Designing a minibinder for a Paenibacillus DUF2577 protein

The target is a DUF2577 domain-containing protein from Paenibacillus.

Target sequence: MLDVIKKAGIGAVEAGQPVQVQFGQVVSLQPLAVRLDQRLTLPSGALVVPESLAARVLAVGDSLILLRMQGGQSYVVLDRMVTP

Starting binder: SMDKDLFEKLKKTEDPKEANRLAKILFILIFAEAGYLPEEMIKELLNAYLEVQKKDEISPKEKEKILKIMEKAMKEIEEAKKKAEEENQ

Backbone model:
Amino acid sequence: MLDVIKKAGIGAVEAGQPVQVQFGQVVSLQPLAVRLDQRLTLPSGALVVPESLAARVLAVGDSLILLRMQGGQSYVVLDRMVTP
Amino acid sequence: SMDKDLFEKLKKTEDPKEANRLAKILFILIFAEAGYLPEEMIKELLNAYLEVQKKDEISPKEKEKILKIMEKAMKEIEEAKKKAEEENQ
Repeated sequence: MLDVIKKAGIGAVEAGQPVQVQFGQVVSLQPLAVRLDQRLTLPSGALVVPESLAARVLAVGDSLILLRMQGGQSYVVLDRMVTP
Repeated sequence: SMDKDLFEKLKKTEDPKEANRLAKILFILIFAEAGYLPEEMIKELLNAYLEVQKKDEISPKEKEKILKIMEKAMKEIEEAKKKAEEENQ
């Protein structure tokens, strides 16, 4: 049983949602909002957008790579996903 | 492991554009395991990543600096995983 949990789980750091990579989709630009799943949409106050990726390069429907910071209160936009 | 293979490939790569591409990928792989890292190291990685993300090329000097940051983080992750595994025994 423990081995199944280790294979299915991460060795999870449970205290306040660990730093991890997440994927989201832009659903609004003014204000900026990014949907992570059916139940969670990040408001602009939770997002940190680097100058290189500021609103002039983002569009509704864009897929983003996000870094969830320790505690789950802030997400940094790392990049826009580019299809090969 | 894939992150070690990419680290060695980045180390050997002489093309500045290919180095930029490999570095971005390796940073993302390291970030996927950043839950094992102290916050200060995550910030250092993030700052380095954002500089790489701004452009298409990495100079040899920039690459040397990036490799040091990445190696430190990868070692810290490996040690944290080892300790977690030992505590489960």

All structures and binding outcomes here are computed predictions, not measurements.

The first variant, A32F/Y49F/Q53D, is predicted to be a far worse binder than the starting design. Originally, the binder's Tyr49 and Gln53 both hydrogen bond to the backbone of target Leu78, while its Ala32 grazes target Val21. The variant cannot be placed reliably on the target, so no single mutation can be blamed. The starting design remains the running best.

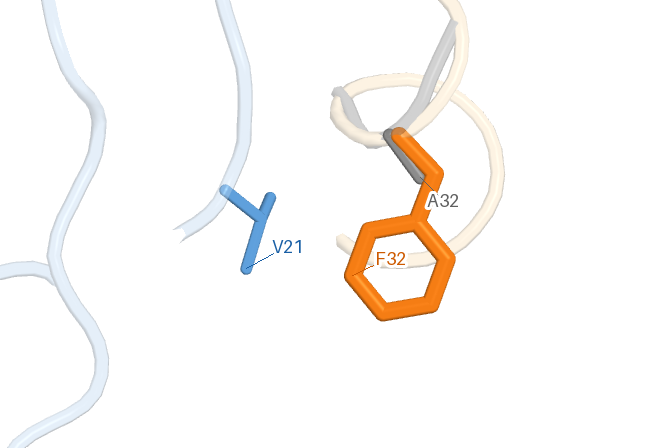
A32F near target Val21, overlaid on the earlier pose, with the old side chain gray, the new one orange and target residues blue. Dashes in these pictures mark polar contacts in a single prediction; the text goes by what most predictions agree on, which may be fewer bonds.

With F31M/Y36S/L46F, predicted affinity is much lower than for the running best. Binder Phe31 normally rests on target Leu67 and Leu78, and binder Leu46 on target Val76, while Tyr36 has no lasting contact. No dependable complex emerges, possibly because two hydrophobic contacts are reshaped at once.

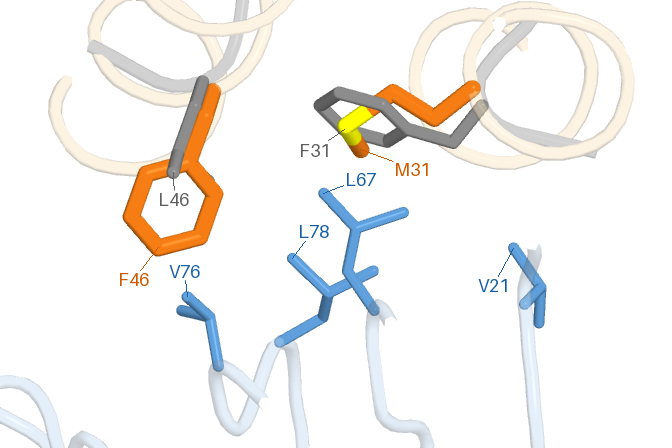
L46F and F31M overlaid on the earlier pose, near target Val21, Leu67, Val76 and Leu78.

Q53D/M70A brings a large predicted loss in complex formation. Binder Met70 has no regular target partner, so suspicion falls on replacing Gln53. Aspartate is shorter, cannot donate the same hydrogen bond and may be repelled by target Asp79, though there is no trustworthy structure to check this against.

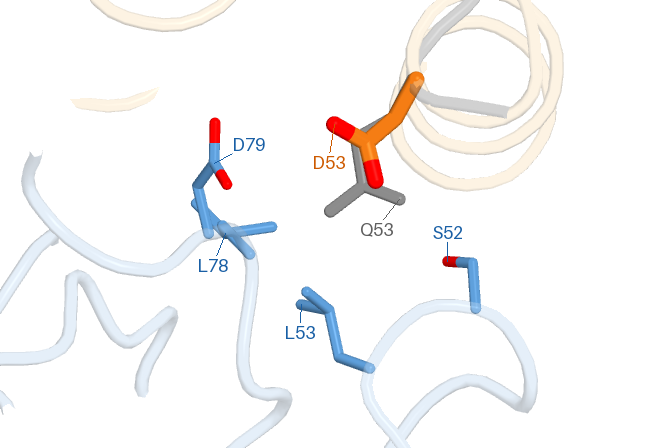
Q53D overlaid on the earlier pose, near target Ser52, Leu53, Leu78 and Asp79.

N20R/A48I/L50F is expected to make a better binder. On the binder's third helix, Leu50 reached only target Pro50, whereas Phe50 also covers Val76 and Leu78. Elsewhere, binder Lys24 gains a salt bridge to target Asp79, and binder Leu46 reaches target Leu67. Arg20 and Ile48 make no consistent contact, so the larger ring is the likeliest contributor, although it is not tested alone. All three mutations carry forward.

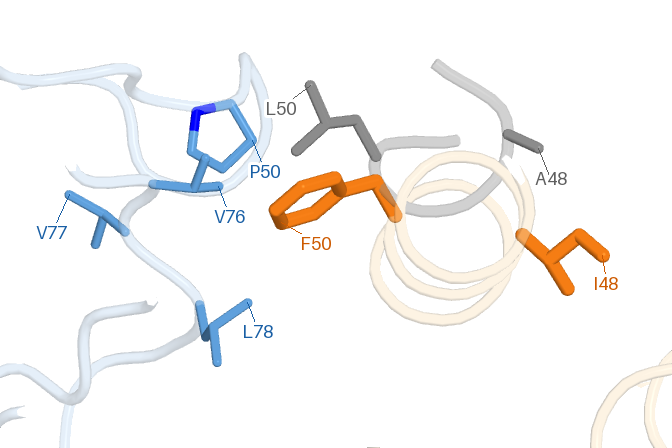
L50F and A48I, with target Pro50, Val76, Val77 and Leu78.

For A34E/Y36R, modelled affinity falls far below the running best. Binder Ala34 only brushes target Val19, and Tyr36 has no steady partner, so lost contacts explain little. The new charges may be unwelcome beside a nonpolar surface, but the variant's placement is uncertain.

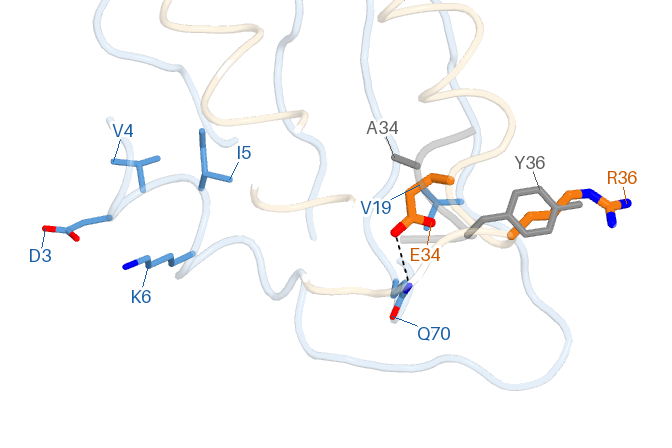
A34E and Y36R, with target Asp3 through Lys6, Val19 and Gln70.

The computed consequence of F31H/I42L/L46Y is a large loss in binding. The binder's Phe31, Ile42 and Leu46 together cover target Val19, Leu67, Met69, Val76 and Leu78. Histidine and tyrosine bring polar groups to this greasy patch, which may be why no convincing bound arrangement appears.

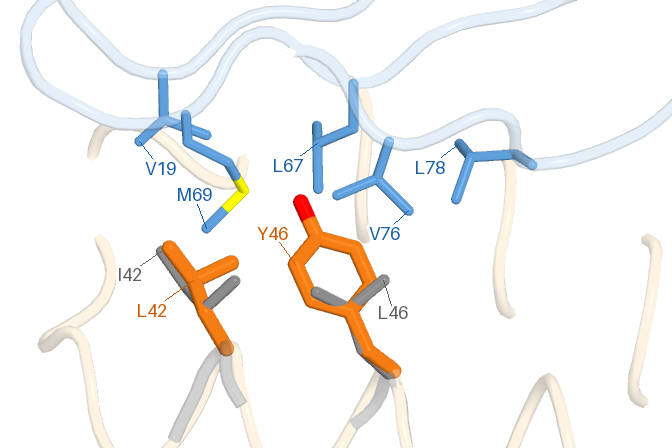
L46Y and I42L overlaid on the earlier pose, near target Val19, Leu67, Met69, Val76 and Leu78.

K24Y/G35H is predicted to bind better. On the binder's second helix, Tyr24 replaces the salt bridge to target Asp79 with a hydrogen bond and packing against that same residue. His35 lightly touches target Pro18 and Val19, where glycine only grazed Val19. The added surface may outweigh the contacts that binder Ile28 and Gln53 lose with target Leu78. Both mutations join the running best.

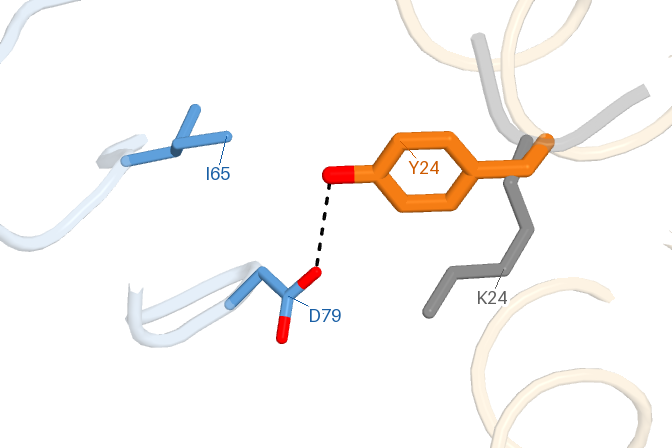
K24Y beside target Ile65 and Asp79.

Q53H leaves predicted affinity about the same. Binder Gln53 now hydrogen bonds to target Asp79. Histidine keeps that bond, adds one to target Ser52 and leans on target Leu53. The extra contacts bring no clear benefit, so Gln53 stays.

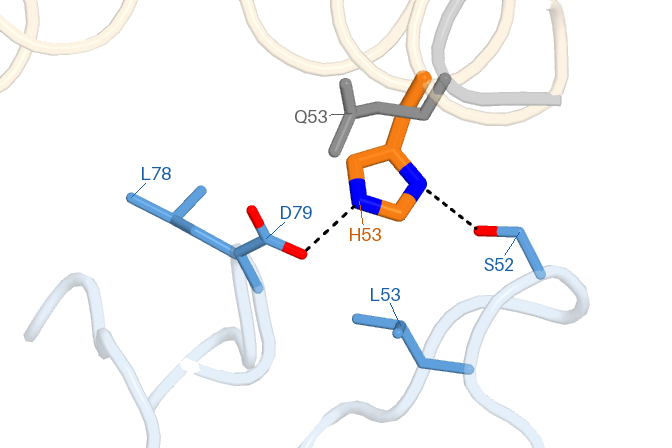
Q53H among target Ser52, Leu53, Leu78 and Asp79.

I42M/F50M causes a large loss in modelled complex formation. Binder residue 42 moves from target Val19 to Met69, and Met50 keeps target Pro50 but gives up Val76 and Leu78. Flexible methionines seem to fill these sites less well, and a new salt bridge from binder Lys54 to target Glu51 does not make up the difference.

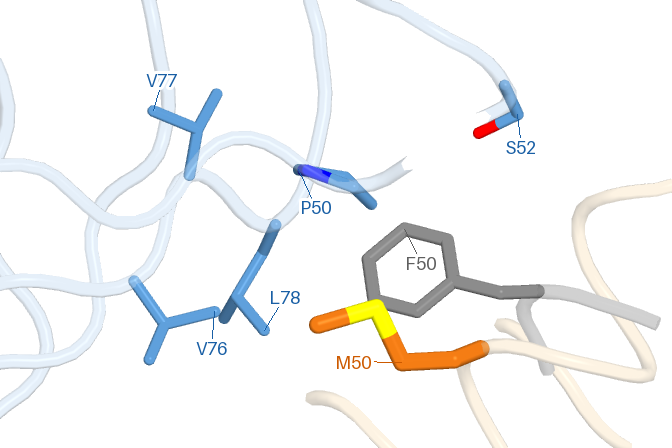
F50M with target Pro50, Ser52, Val76, Val77 and Leu78.

Y24H is expected to make a worse binder. Like tyrosine, histidine hydrogen bonds to target Asp79 and lies against it, so the contacts do not explain the decline. The larger tyrosine ring may simply fit better, and it is retained.

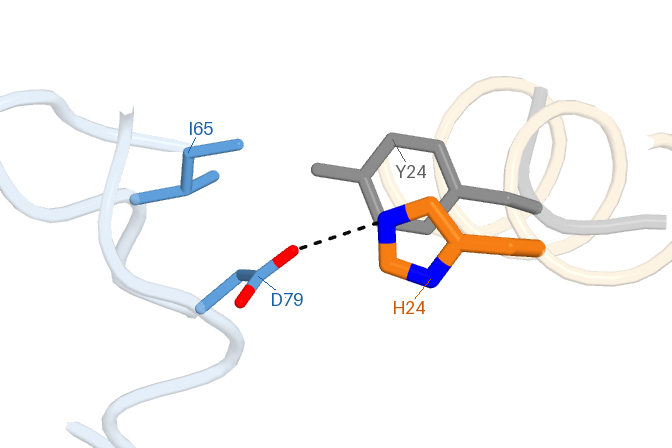
Y24H beside target Ile65 and Asp79.

For F31V/L46A, computed affinity is far lower. Binder Phe31 and Leu46 share target Leu67 and also reach Leu78 and Val76, respectively. Shrinking both probably hollows out the middle of the interface, and the variant finds no well-defined position on the target.

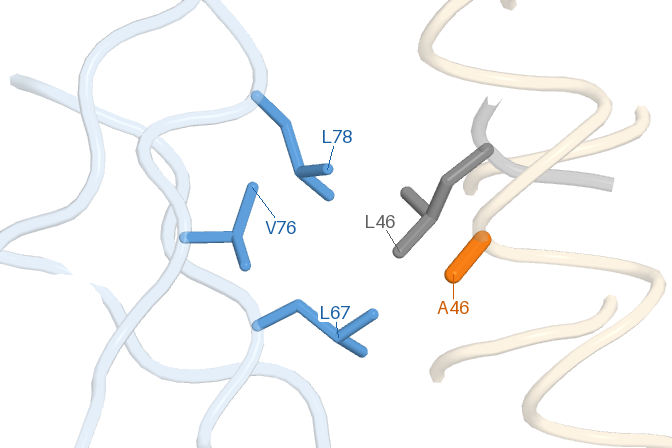
L46A with target Leu67, Val76 and Leu78.

A34E alone gives a predicted loss in binding. Where alanine skimmed target Val19, glutamate lies against target Gln20 and hydrogen bonds to Gln70. Other contacts appear with target Met1, Val4 and Gln17, but binder Ile42 leaves target Val19 and binder Leu46 leaves target Val76. This looks like a poor trade for established hydrophobic packing, and Ala34 stays.

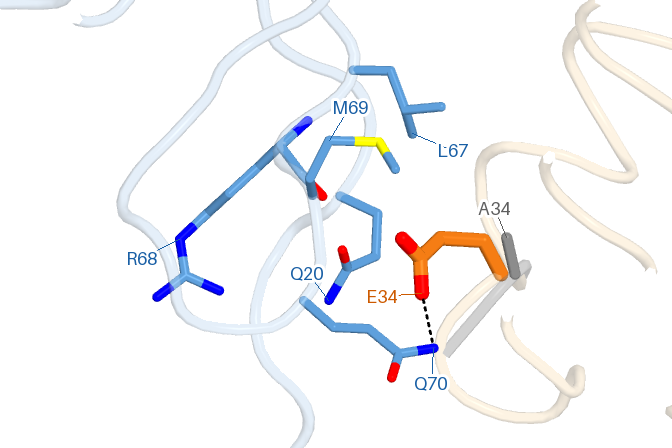
A34E with the old binder overlaid on the new pose, near target Gln20 and Leu67 through Gln70.

Y24R/H35Y/Y49R is modelled as a worse binder. Both arginines form salt bridges to target Asp79, Arg49 preserves tyrosine's contacts with target Leu78, and Tyr35 settles on target Pro18. However, residue 24 stops packing against Asp79, and binder Phe50 loses Leu78 as binder Ile28 regains it. Charge pairing here may be worth less than the aromatic packing it displaces.

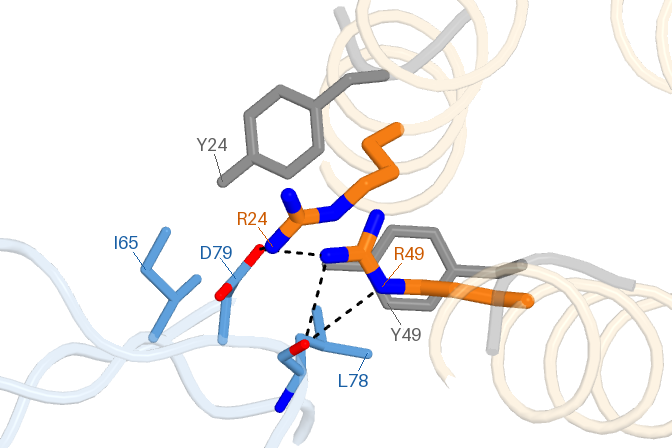
Y49R and Y24R with target Ile65, Leu78 and Asp79.

With H35Y/F50Y, expected affinity drops far below the running best. Binder Tyr35 presses more firmly on target Pro18 than histidine did. Tyr50 keeps target Pro50 and Val76 and hydrogen bonds to the Val77 backbone, but loses Leu78. A hydroxyl may be costly in this nonpolar site, although the two mutations are not separated.

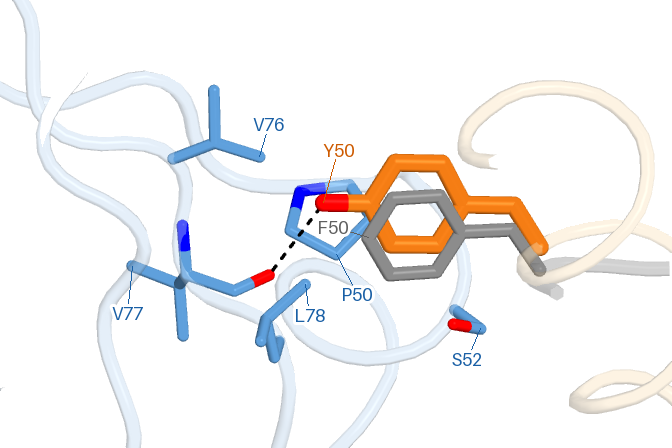
F50Y with target Pro50, Ser52, Val76, Val77 and Leu78.

A32F alone yields a predicted gain in complex formation. Binder Ala32 hardly reached target Val21, whereas phenylalanine sits against both Val21 and Phe23, plausibly burying hydrophobic surface that was left uncovered. It enters the running best. The first variant also contained A32F, which suggests that its companions, or the earlier background, caused that loss.

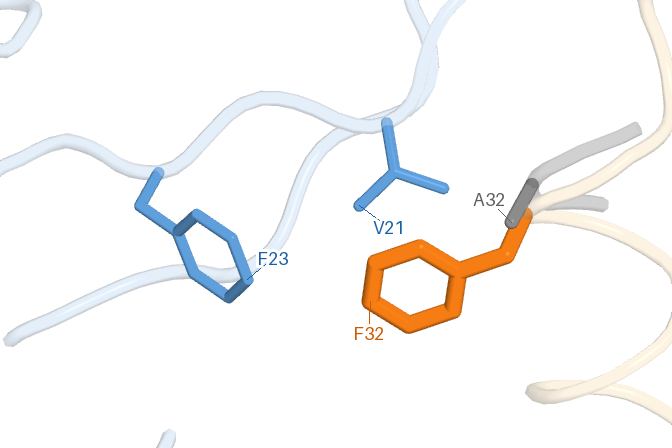
A32F beside target Val21 and Phe23.

I28L/F31P/F50Y is predicted to be a much worse binder. It alters binder Ile28, which now rests on target Ile65, and both phenylalanines that meet target Leu78. No reliable complex results. Proline probably disrupts the second helix as well as removing a ring, and position 50 again carries a hydroxyl.

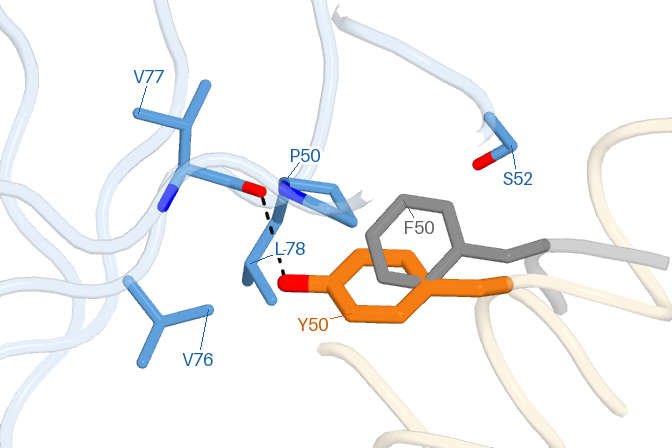
F50Y near target Pro50, Ser52 and Val76 through Leu78.

Y49F/K54R has a computed affinity similar to the running best. Binder Phe49 still lies on target Leu78 but loses the backbone hydrogen bond, while binder Gln53 regains one there. Residue 54 swaps a glancing contact with target Ser52 for one with Glu51. The Tyr49 hydroxyl appears dispensable, perhaps because Gln53 compensates. Neither mutation is kept.

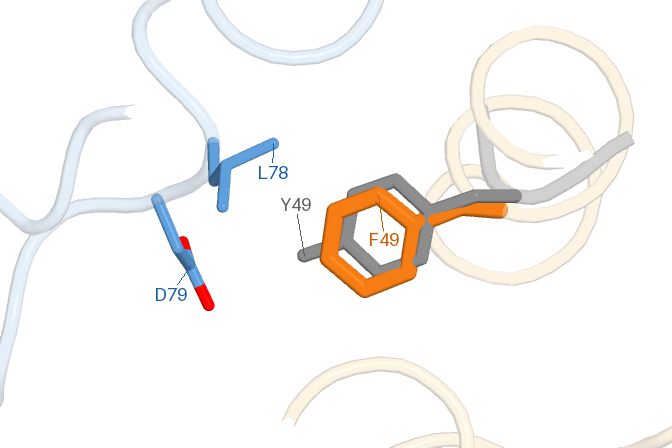
Y49F beside target Leu78 and Asp79.

F32Q/Y49M/K54N produces a large loss in predicted binding. Binder Gln32 holds target Val21 but not Phe23, and Met49 only skims target Leu78, with no backbone bond. Asn54 adds hydrogen bonds to target Arg56 and the Ser52 backbone, and other contacts shift, with binder Leu46 leaving target Met69. The new polar contacts apparently cannot replace two aromatic rings.

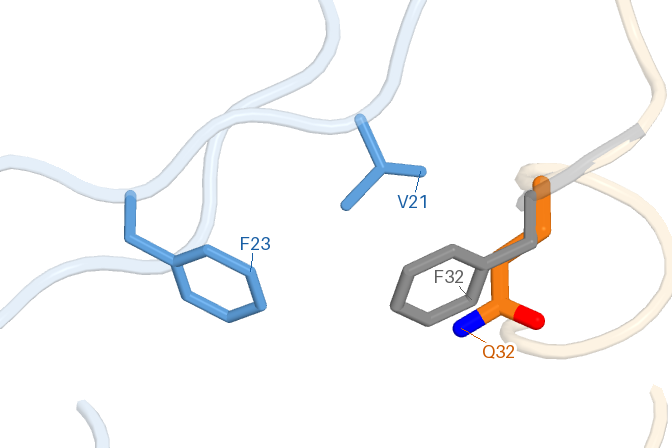
F32Q beside target Val21 and Phe23.

The best design overall carries N20R/K24Y/A32F/G35H/A48I/L50F. It has a confidently modelled interface and is predicted to bind far better than the starting design.

Final binder: SMDKDLFEKLKKTEDPKEARRLAYILFILIFFEAHYLPEEMIKELLNIYFEVQKKDEISPKEKEKILKIMEKAMKEIEEAKKKAEEENQ

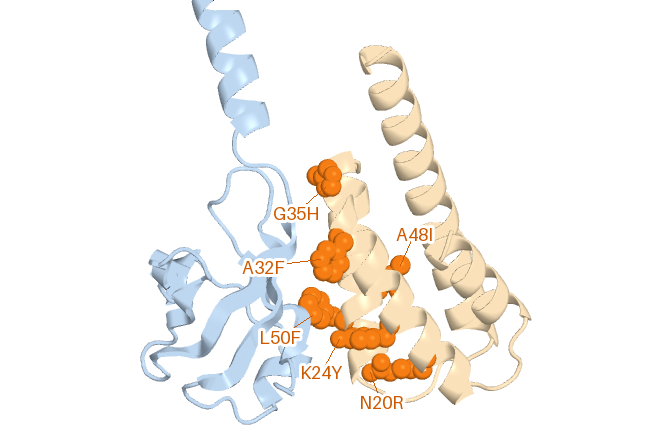
The final complex, with the target pale blue, the binder pale orange and side chains that differ from the start as orange spheres.

The predictions favor a binder that covers the target's hydrophobic strands with large, largely nonpolar side chains from two helices. At the center, binder Phe31 and Leu46 cover target Leu67, Met69, Val76 and Leu78. Phenylalanine suits binder position 50, where it spans target Pro50, Val76 and Leu78, and position 32, where it reaches target Val21 and Phe23. Binder Ile28 and Ile42 extend the patch to target Ile65 and Val19. Binder position 49 does best with an aromatic ring against target Leu78, and position 24 with tyrosine against target Asp79, while position 53 accepts glutamine or histidine.

The predictions disfavor glutamate at binder position 34 and, on the evidence of combined mutations, aspartate at 53 and smaller or more polar residues at 31, 32, 46 and 50. Above all, they favor preserving hydrophobic packing over trading it for extra salt bridges or hydrogen bonds.